Scientist: The starting design is an 84-residue minibinder for a MafI family immunity protein from an unclassified Mycobacterium.

The target sequence is: MSLLERLAEMLRLFEGRVPERDIAIAREFLDVGEYGVALEQLTYALTEYEAVPLRTSERAELLDLAHTMGIERSVEQIGDCPPYSDEQ

The binder sequence is: MEELVKILKRVLLRRFRVAVTAEEAEEALELYAGGDLEAALEVLGADLSEEELREAFEAVREEYGGDITEEEFVRAIEEYKRQQ

Here is the predicted structure of the unmutated complex.
Amino acid sequence: MSLLERLAEMLRLFEGRVPERDIAIAREFLDVGEYGVALEQLTYALTEYEAVPLRTSERAELLDLAHTMGIERSVEQIGDCPPYSDEQ
Amino acid sequence: MEELVKILKRVLLRRFRVAVTAEEAEEALELYAGGDLEAALEVLGADLSEEELREAFEAVREEYGGDITEEEFVRAIEEYKRQQ
């Protein structure tokens, strides 16, 4: 899958878990080809309010995107998100 | 349009941790060009000082045109507005 497709899928996965405004702003960056900044906007939103719990697969994909694009701040922000509770 | 709007949004996010829409960034650029920095702050809804916002616009100017003057930057914003 392309970076565009991977980022679009991540934005869809976080709808309803991240404020709609932040998803829209990230999508604006995606639409103009700023893939790294789109990821930065998403990871900003994951930690700006209440840290969003991440499933193992979600964390792995976000980290791979951040490493692929060389965005250390996003790596740090992803690391600040707690694990997703699989029981409740 | 997007070049100035894109640059401002990127600068605000990366340097100041302020997330804004394209519409908000566009309006702030227009207000800045009109000399109303206080109104630009209000549009952005940002917890920034006026000095920080000036720094943000300076960064936009530098990225957009390198060594262009403030007058040239303002003219570029006005020209961008006409293309809409």

How does it sit?

Colleague: Every structure and outcome here comes from computation, not experiment. The binder lays its first helix against a largely helical, acidic patch. Its K6 and R10 form salt bridges with target E34, K9 with target E28, and R14 with target E40, while its L13 rests against target E40, Q41 and Y44. In the following loop, binder R17 lies near target R73, and the backbone of binder A19 hydrogen-bonds to target R21. Binder E24, in the second helix, pairs with that same R21.

Scientist: Each step mutates the working design, the best binder so far. Does R to W at position 10, with E to D at position 24, help or hurt?

Colleague: It hurts predicted binding badly, and the variant has no reliable placement. Tryptophan cannot replace R10's salt bridge to target E34, and aspartate has less reach toward target R21. Either could be responsible.

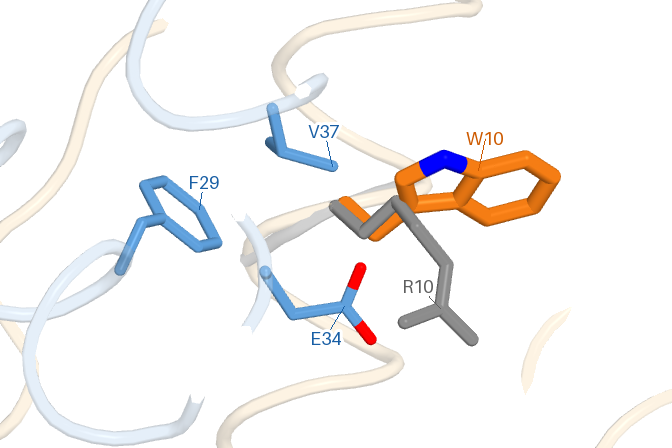
R to W at position 10, overlaid on the earlier pose near target F29, E34 and V37, with old side chains gray, new ones orange and target residues blue. The close-ups each come from a single predicted structure, whose polar contacts are dashed; the description keeps to bonds found in a majority of the models.

Scientist: Would a variant with R to E at position 10 and L to E at position 13 bind less well?

Colleague: Yes, far less well by prediction, with no dependable pose. The mutations put negative charges where the binder faced target E34 and E40, so repulsion is plausible.

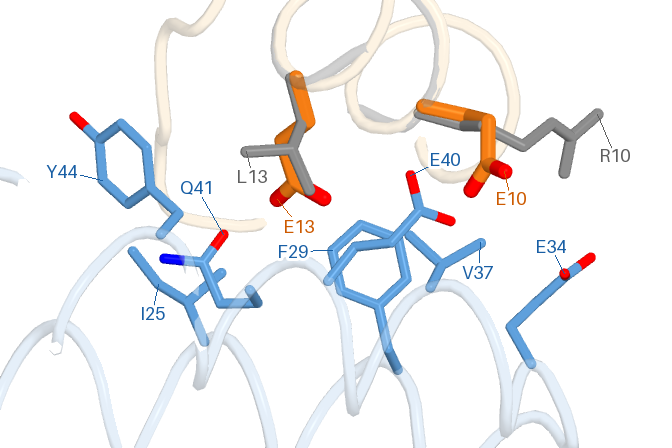
R to E at position 10 and L to E at position 13, overlaid on the earlier pose near target E34, V37, E40 and Y44.

Scientist: Does R to L at position 17, with E to F at position 24, enhance affinity?

Colleague: No, predicted affinity is diminished, and the docking is uncertain. Leucine removes a positive charge near target R73, but phenylalanine gives up the salt bridge to target R21. This step alone cannot separate their effects.

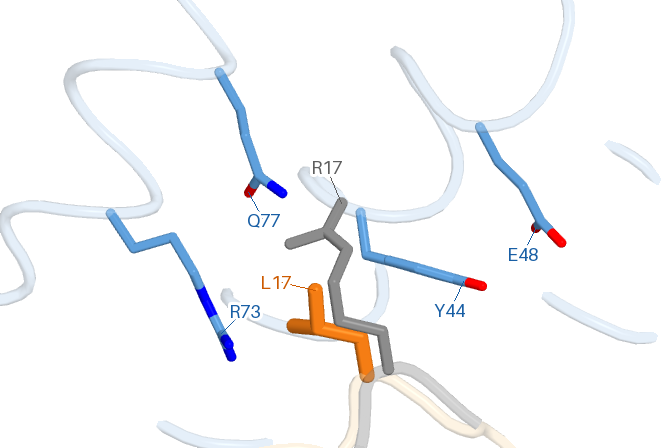
R to L at position 17, with target Y44, E48, R73 and Q77.

Scientist: Assess whether K to R at position 6 damages binding.

Colleague: It doesn't; predicted binding is stable. Arginine, like lysine, lies against target V32 and E34 and forms a salt bridge with E34. The working design keeps lysine.

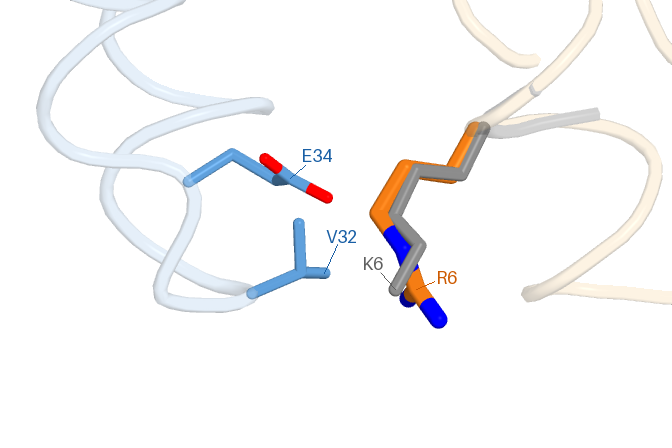
K to R at position 6, with target V32 and E34.

Scientist: In the model, do R to A at position 10 and R to M at position 14 tighten or loosen the complex?

Colleague: They loosen the modelled complex greatly, leaving its arrangement unclear. The arginines paired with target E34 and E40, and neutral side chains can supply neither salt bridge.

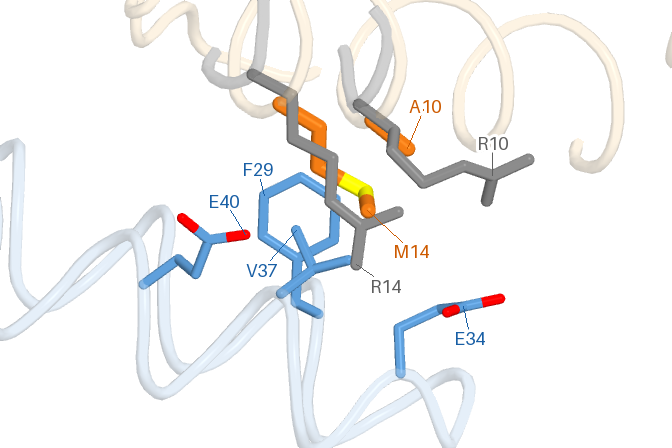
R to A at position 10 and R to M at position 14, with target F29, E34, V37 and E40.

Scientist: Does L to E at position 13, with A to N at position 19, help or hurt?

Colleague: It hurts a great deal in the prediction, with no trustworthy pose. Both residues touched target Y44. Glutamate again brings negative charge toward target E40, though the larger asparagine might also disturb the loop.

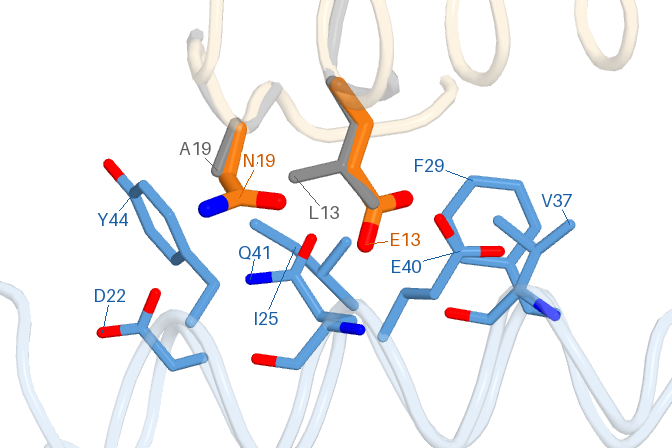
L to E at position 13 and A to N at position 19, overlaid on the earlier pose near target I25, E40, Q41 and Y44.

Scientist: Would R to L at position 17 alone bind less well?

Colleague: No, it is predicted to bind better, and becomes the working design. Leucine nestles against target Y44 and removes the like-charge pairing with target R73; either may help. That implicates phenylalanine at position 24 in the earlier double mutant's loss.

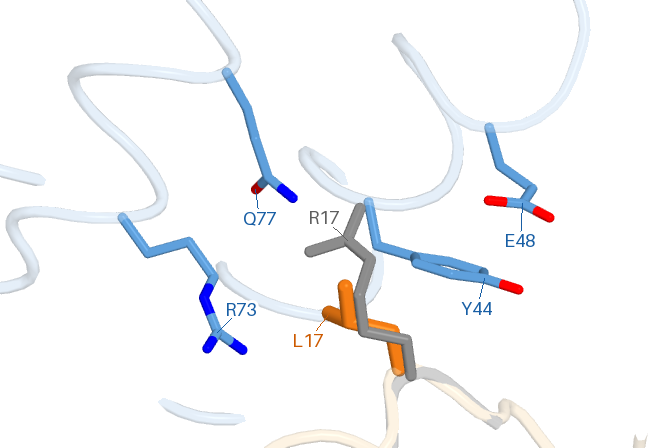
R to L at position 17, with target Y44, E48, R73 and Q77.

Scientist: Does L to F at position 13, with L back to R at position 17, enhance affinity?

Colleague: Yes, predicted affinity is enhanced, and both are carried forward. Phenylalanine meets target E40, Q41 and Y44 as leucine did, perhaps filling the space better. R17 is near target R73 again but now also touches Y44. Binder R10 gains packing against target E34, while binder K6 loses its salt bridge and R14 its hydrogen bond to target R73. Only F13 now differs from the start, so it accounts for the net gain.

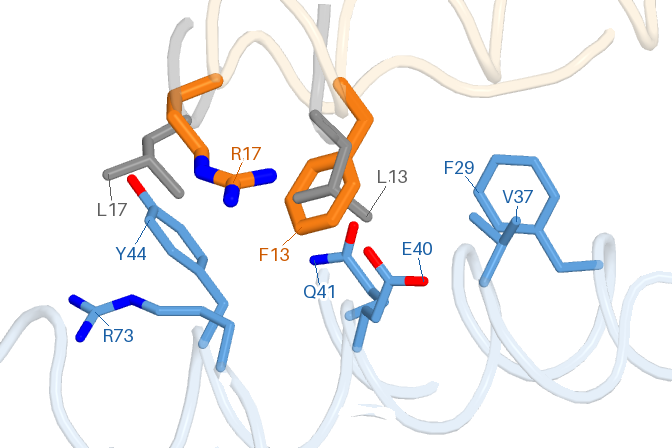
L to F at position 13 and L to R at position 17, with target E40, Q41, Y44 and R73.

Scientist: Assess whether R to A at position 10, with E to D at position 24, damages binding.

Colleague: It does; predicted binding suffers severely, and no convincing pose emerges. Alanine is too short to reproduce R10's contacts with target E34 and V37, but the shortened acid facing target R21 is also suspect.

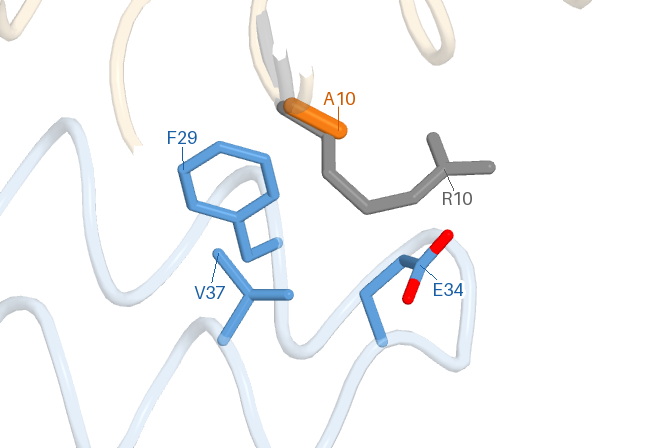
R to A at position 10, overlaid on the earlier pose near target F29, E34 and V37.

Scientist: Do F to M at position 13 and A to I at position 19 tighten or loosen the complex?

Colleague: They loosen the modelled complex sharply, and its geometry is uncertain. Flexible methionine replaces the ring beside target Y44, while branched isoleucine could crowd the loop that hydrogen-bonds to target R21.

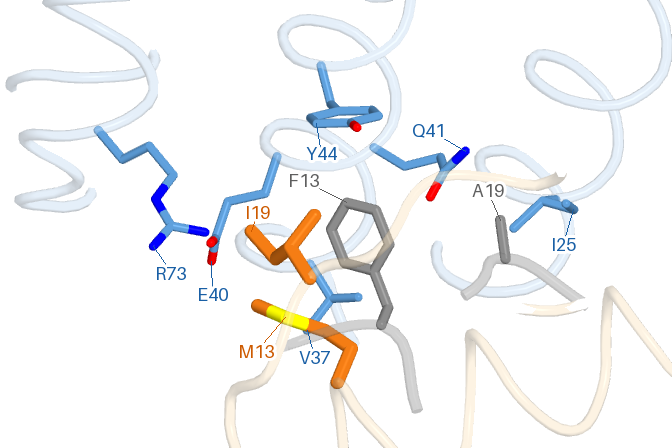
F to M at position 13 and A to I at position 19, with target I25, E40, Q41 and Y44.

Scientist: Does R to Q at position 17 help or hurt?

Colleague: Neither, by prediction, so arginine stays. Glutamine removes the charge near target R73 but only grazes target Y44, while binder T21 gains contact with target I25. Lost packing may offset any relief from repulsion.

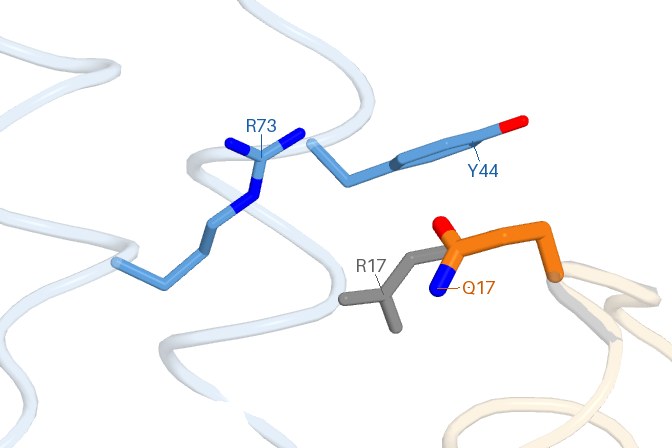
R to Q at position 17, with target Y44 and R73.

Scientist: Would R to G at position 14, with V to I at position 20, bind less well?

Colleague: Yes, predicted binding is much weaker, without a settled pose. Glycine removes the salt bridge to target E40 and tends to destabilize helices. V20 only brushed target R21, I25 and E28, but isoleucine's effect there cannot be excluded.

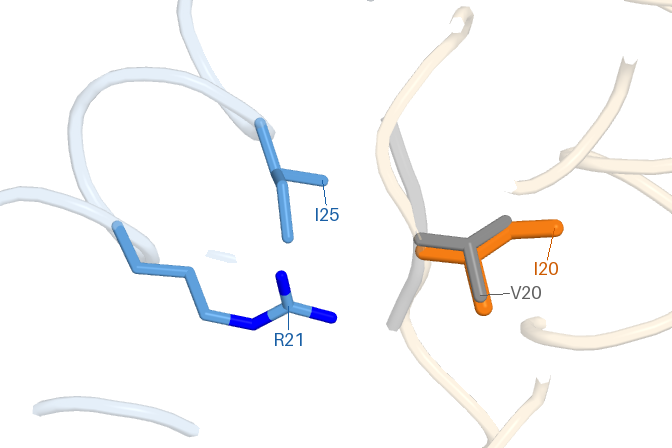
V to I at position 20, with target R21 and I25.

Scientist: Does F to K at position 13 enhance affinity?

Colleague: No, predicted affinity is greatly diminished, and the binder cannot be placed reliably. Lysine might seem suited to target E40, but it removes the broad nonpolar surface against E40, Q41 and Y44. Burying a charge there is probably costly.

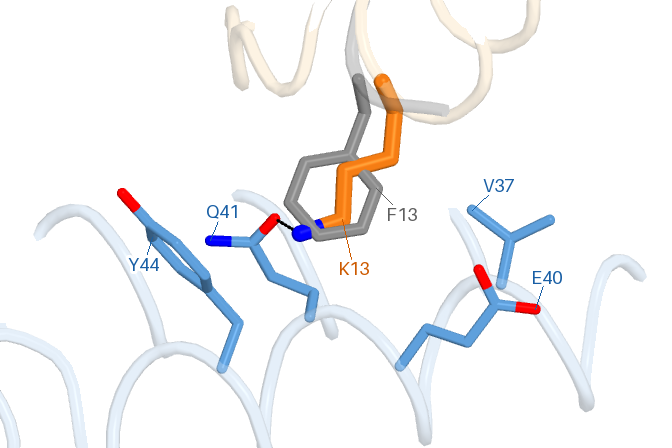
F to K at position 13, with target V37, E40, Q41 and Y44.

Scientist: Assess whether F to Y at position 13 damages binding.

Colleague: It does; predicted binding suffers heavily, with the pose in doubt. Tyrosine adds just a hydroxyl to the ring contacting target E40, Q41 and Y44. That group may lack room or a hydrogen-bonding partner.

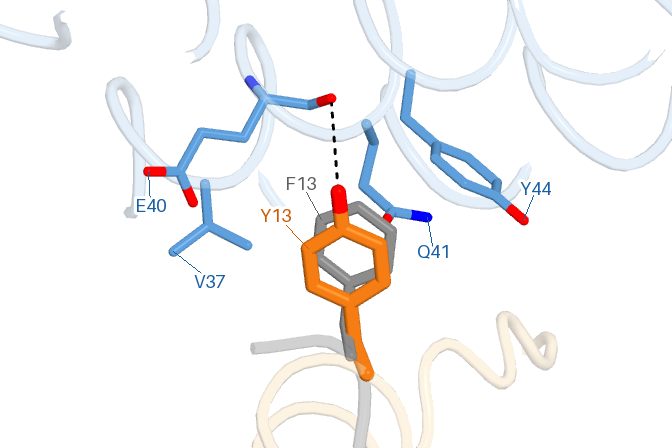
F to Y at position 13, with target V37, E40, Q41 and Y44.

Scientist: Does E to D at position 24 alone tighten or loosen the complex?

Colleague: It loosens the modelled complex greatly. The salt bridge to target R21 disappears, and aspartate makes no lasting target contact. It keeps the charge but is one methylene shorter, so reach seems to matter. This mutation could explain both earlier losses that included it, so those say little about R10.

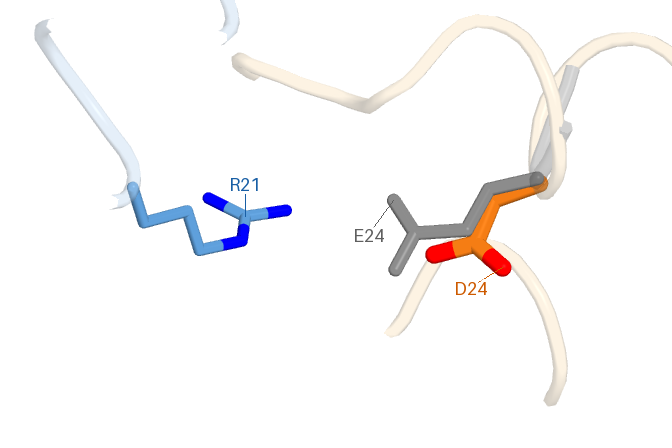
E to D at position 24, with target R21.

Scientist: Does K to L at position 9, with R to H at position 10, help or hurt?

Colleague: It hurts predicted binding considerably, and the placement is unreliable. K9 paired with target E28 and touched F29, while R10 paired with target E34. Leucine is neutral and histidine mostly so, probably forfeiting both salt bridges.

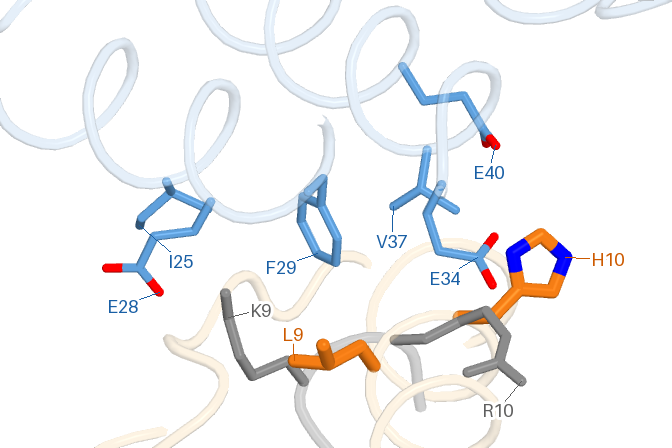
K to L at position 9 and R to H at position 10, with target E28, F29, E34 and V37.

Scientist: Would A to S at position 19, with V to I at position 74, bind less well?

Colleague: No, it is predicted to bind better, and both join the working design. Serine keeps the backbone hydrogen bond to target R21 and adds a hydrogen bond to target Q41. Position 74, in the binder's fifth helix, has no persistent target contact with either residue. The new bond is a plausible cause, though neither mutation is tested alone.

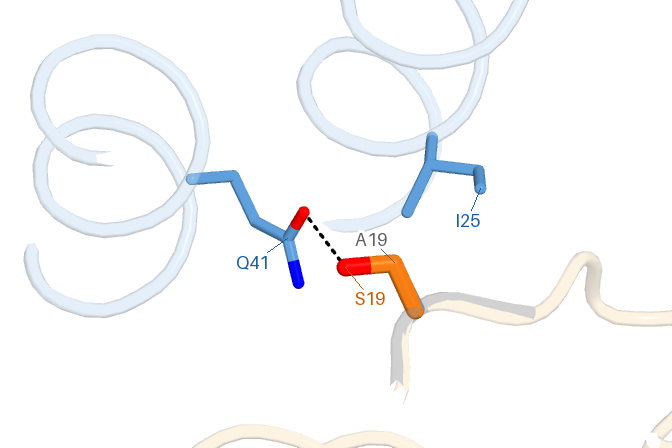
A to S at position 19, with target I25 and Q41.

Scientist: Does E to S at position 2, with K to R at position 6, enhance affinity?

Colleague: Yes, predicted affinity is enhanced, and both are kept. Arginine still touches target V32 and E34 and restores the salt bridge to E34, which lysine still had when this swap made no difference. Neither residue at position 2 holds a target contact, but binder M1 now rests against target E28 and V32. Removing an acid near this acidic patch may also help, so the credit cannot be divided.

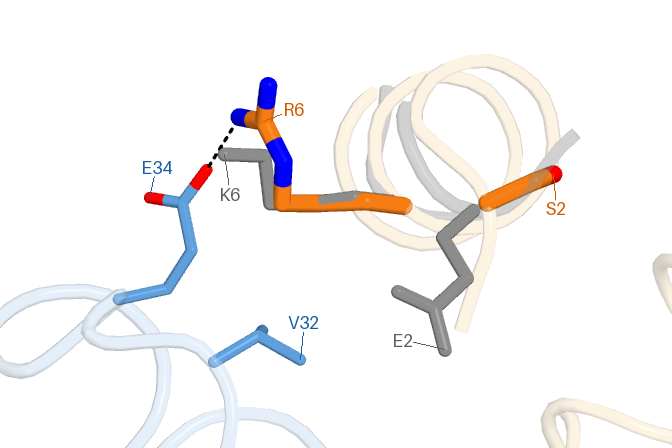
E to S at position 2 and K to R at position 6, with target V32 and E34.

Scientist: Which design is best overall?

Colleague: This working design, which is predicted to bind far better than the start, with a confidently modelled interface. It differs by S2, R6, F13, S19 and I74.

Its sequence is: MSELVRILKRVLFRRFRVSVTAEEAEEALELYAGGDLEAALEVLGADLSEEELREAFEAVREEYGGDITEEEFIRAIEEYKRQQ

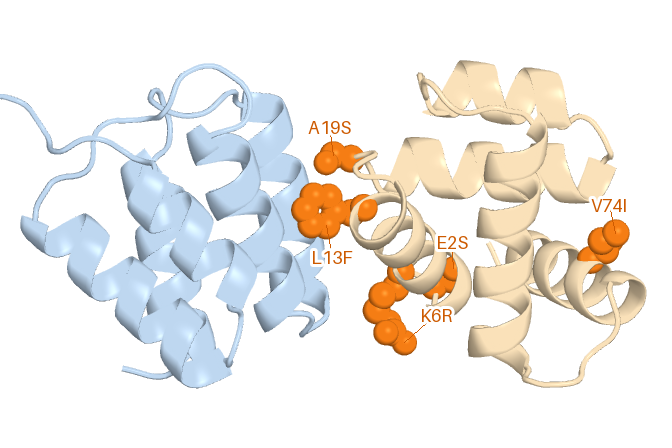
The final complex, with the target pale blue, the binder pale orange and side chains that differ from the start as orange spheres.

Scientist: What does this target want from a binder?

Colleague: The predictions favor long, positive side chains along the first helix: binder R6 and R10 facing target E34, K9 facing target E28, and R14 facing target E40. Every variant replacing K9, R10 or R14 fares much worse, though always with two mutations at once.

The clearest preferences are phenylalanine at binder position 13, against target E40, Q41 and Y44, and glutamate at position 24, long enough to reach target R21. In the loop, position 19 appears to suit a small hydrogen-bonding residue facing target Q41. Position 17 is more tolerant, with contact to target Y44 apparently useful.

The predictions argue against a charge or a ring hydroxyl at position 13, shortening or removing the acid at position 24, and stripping positive charge from the helix. Larger residues at position 19 also look risky, though they appear only alongside mutations at position 13.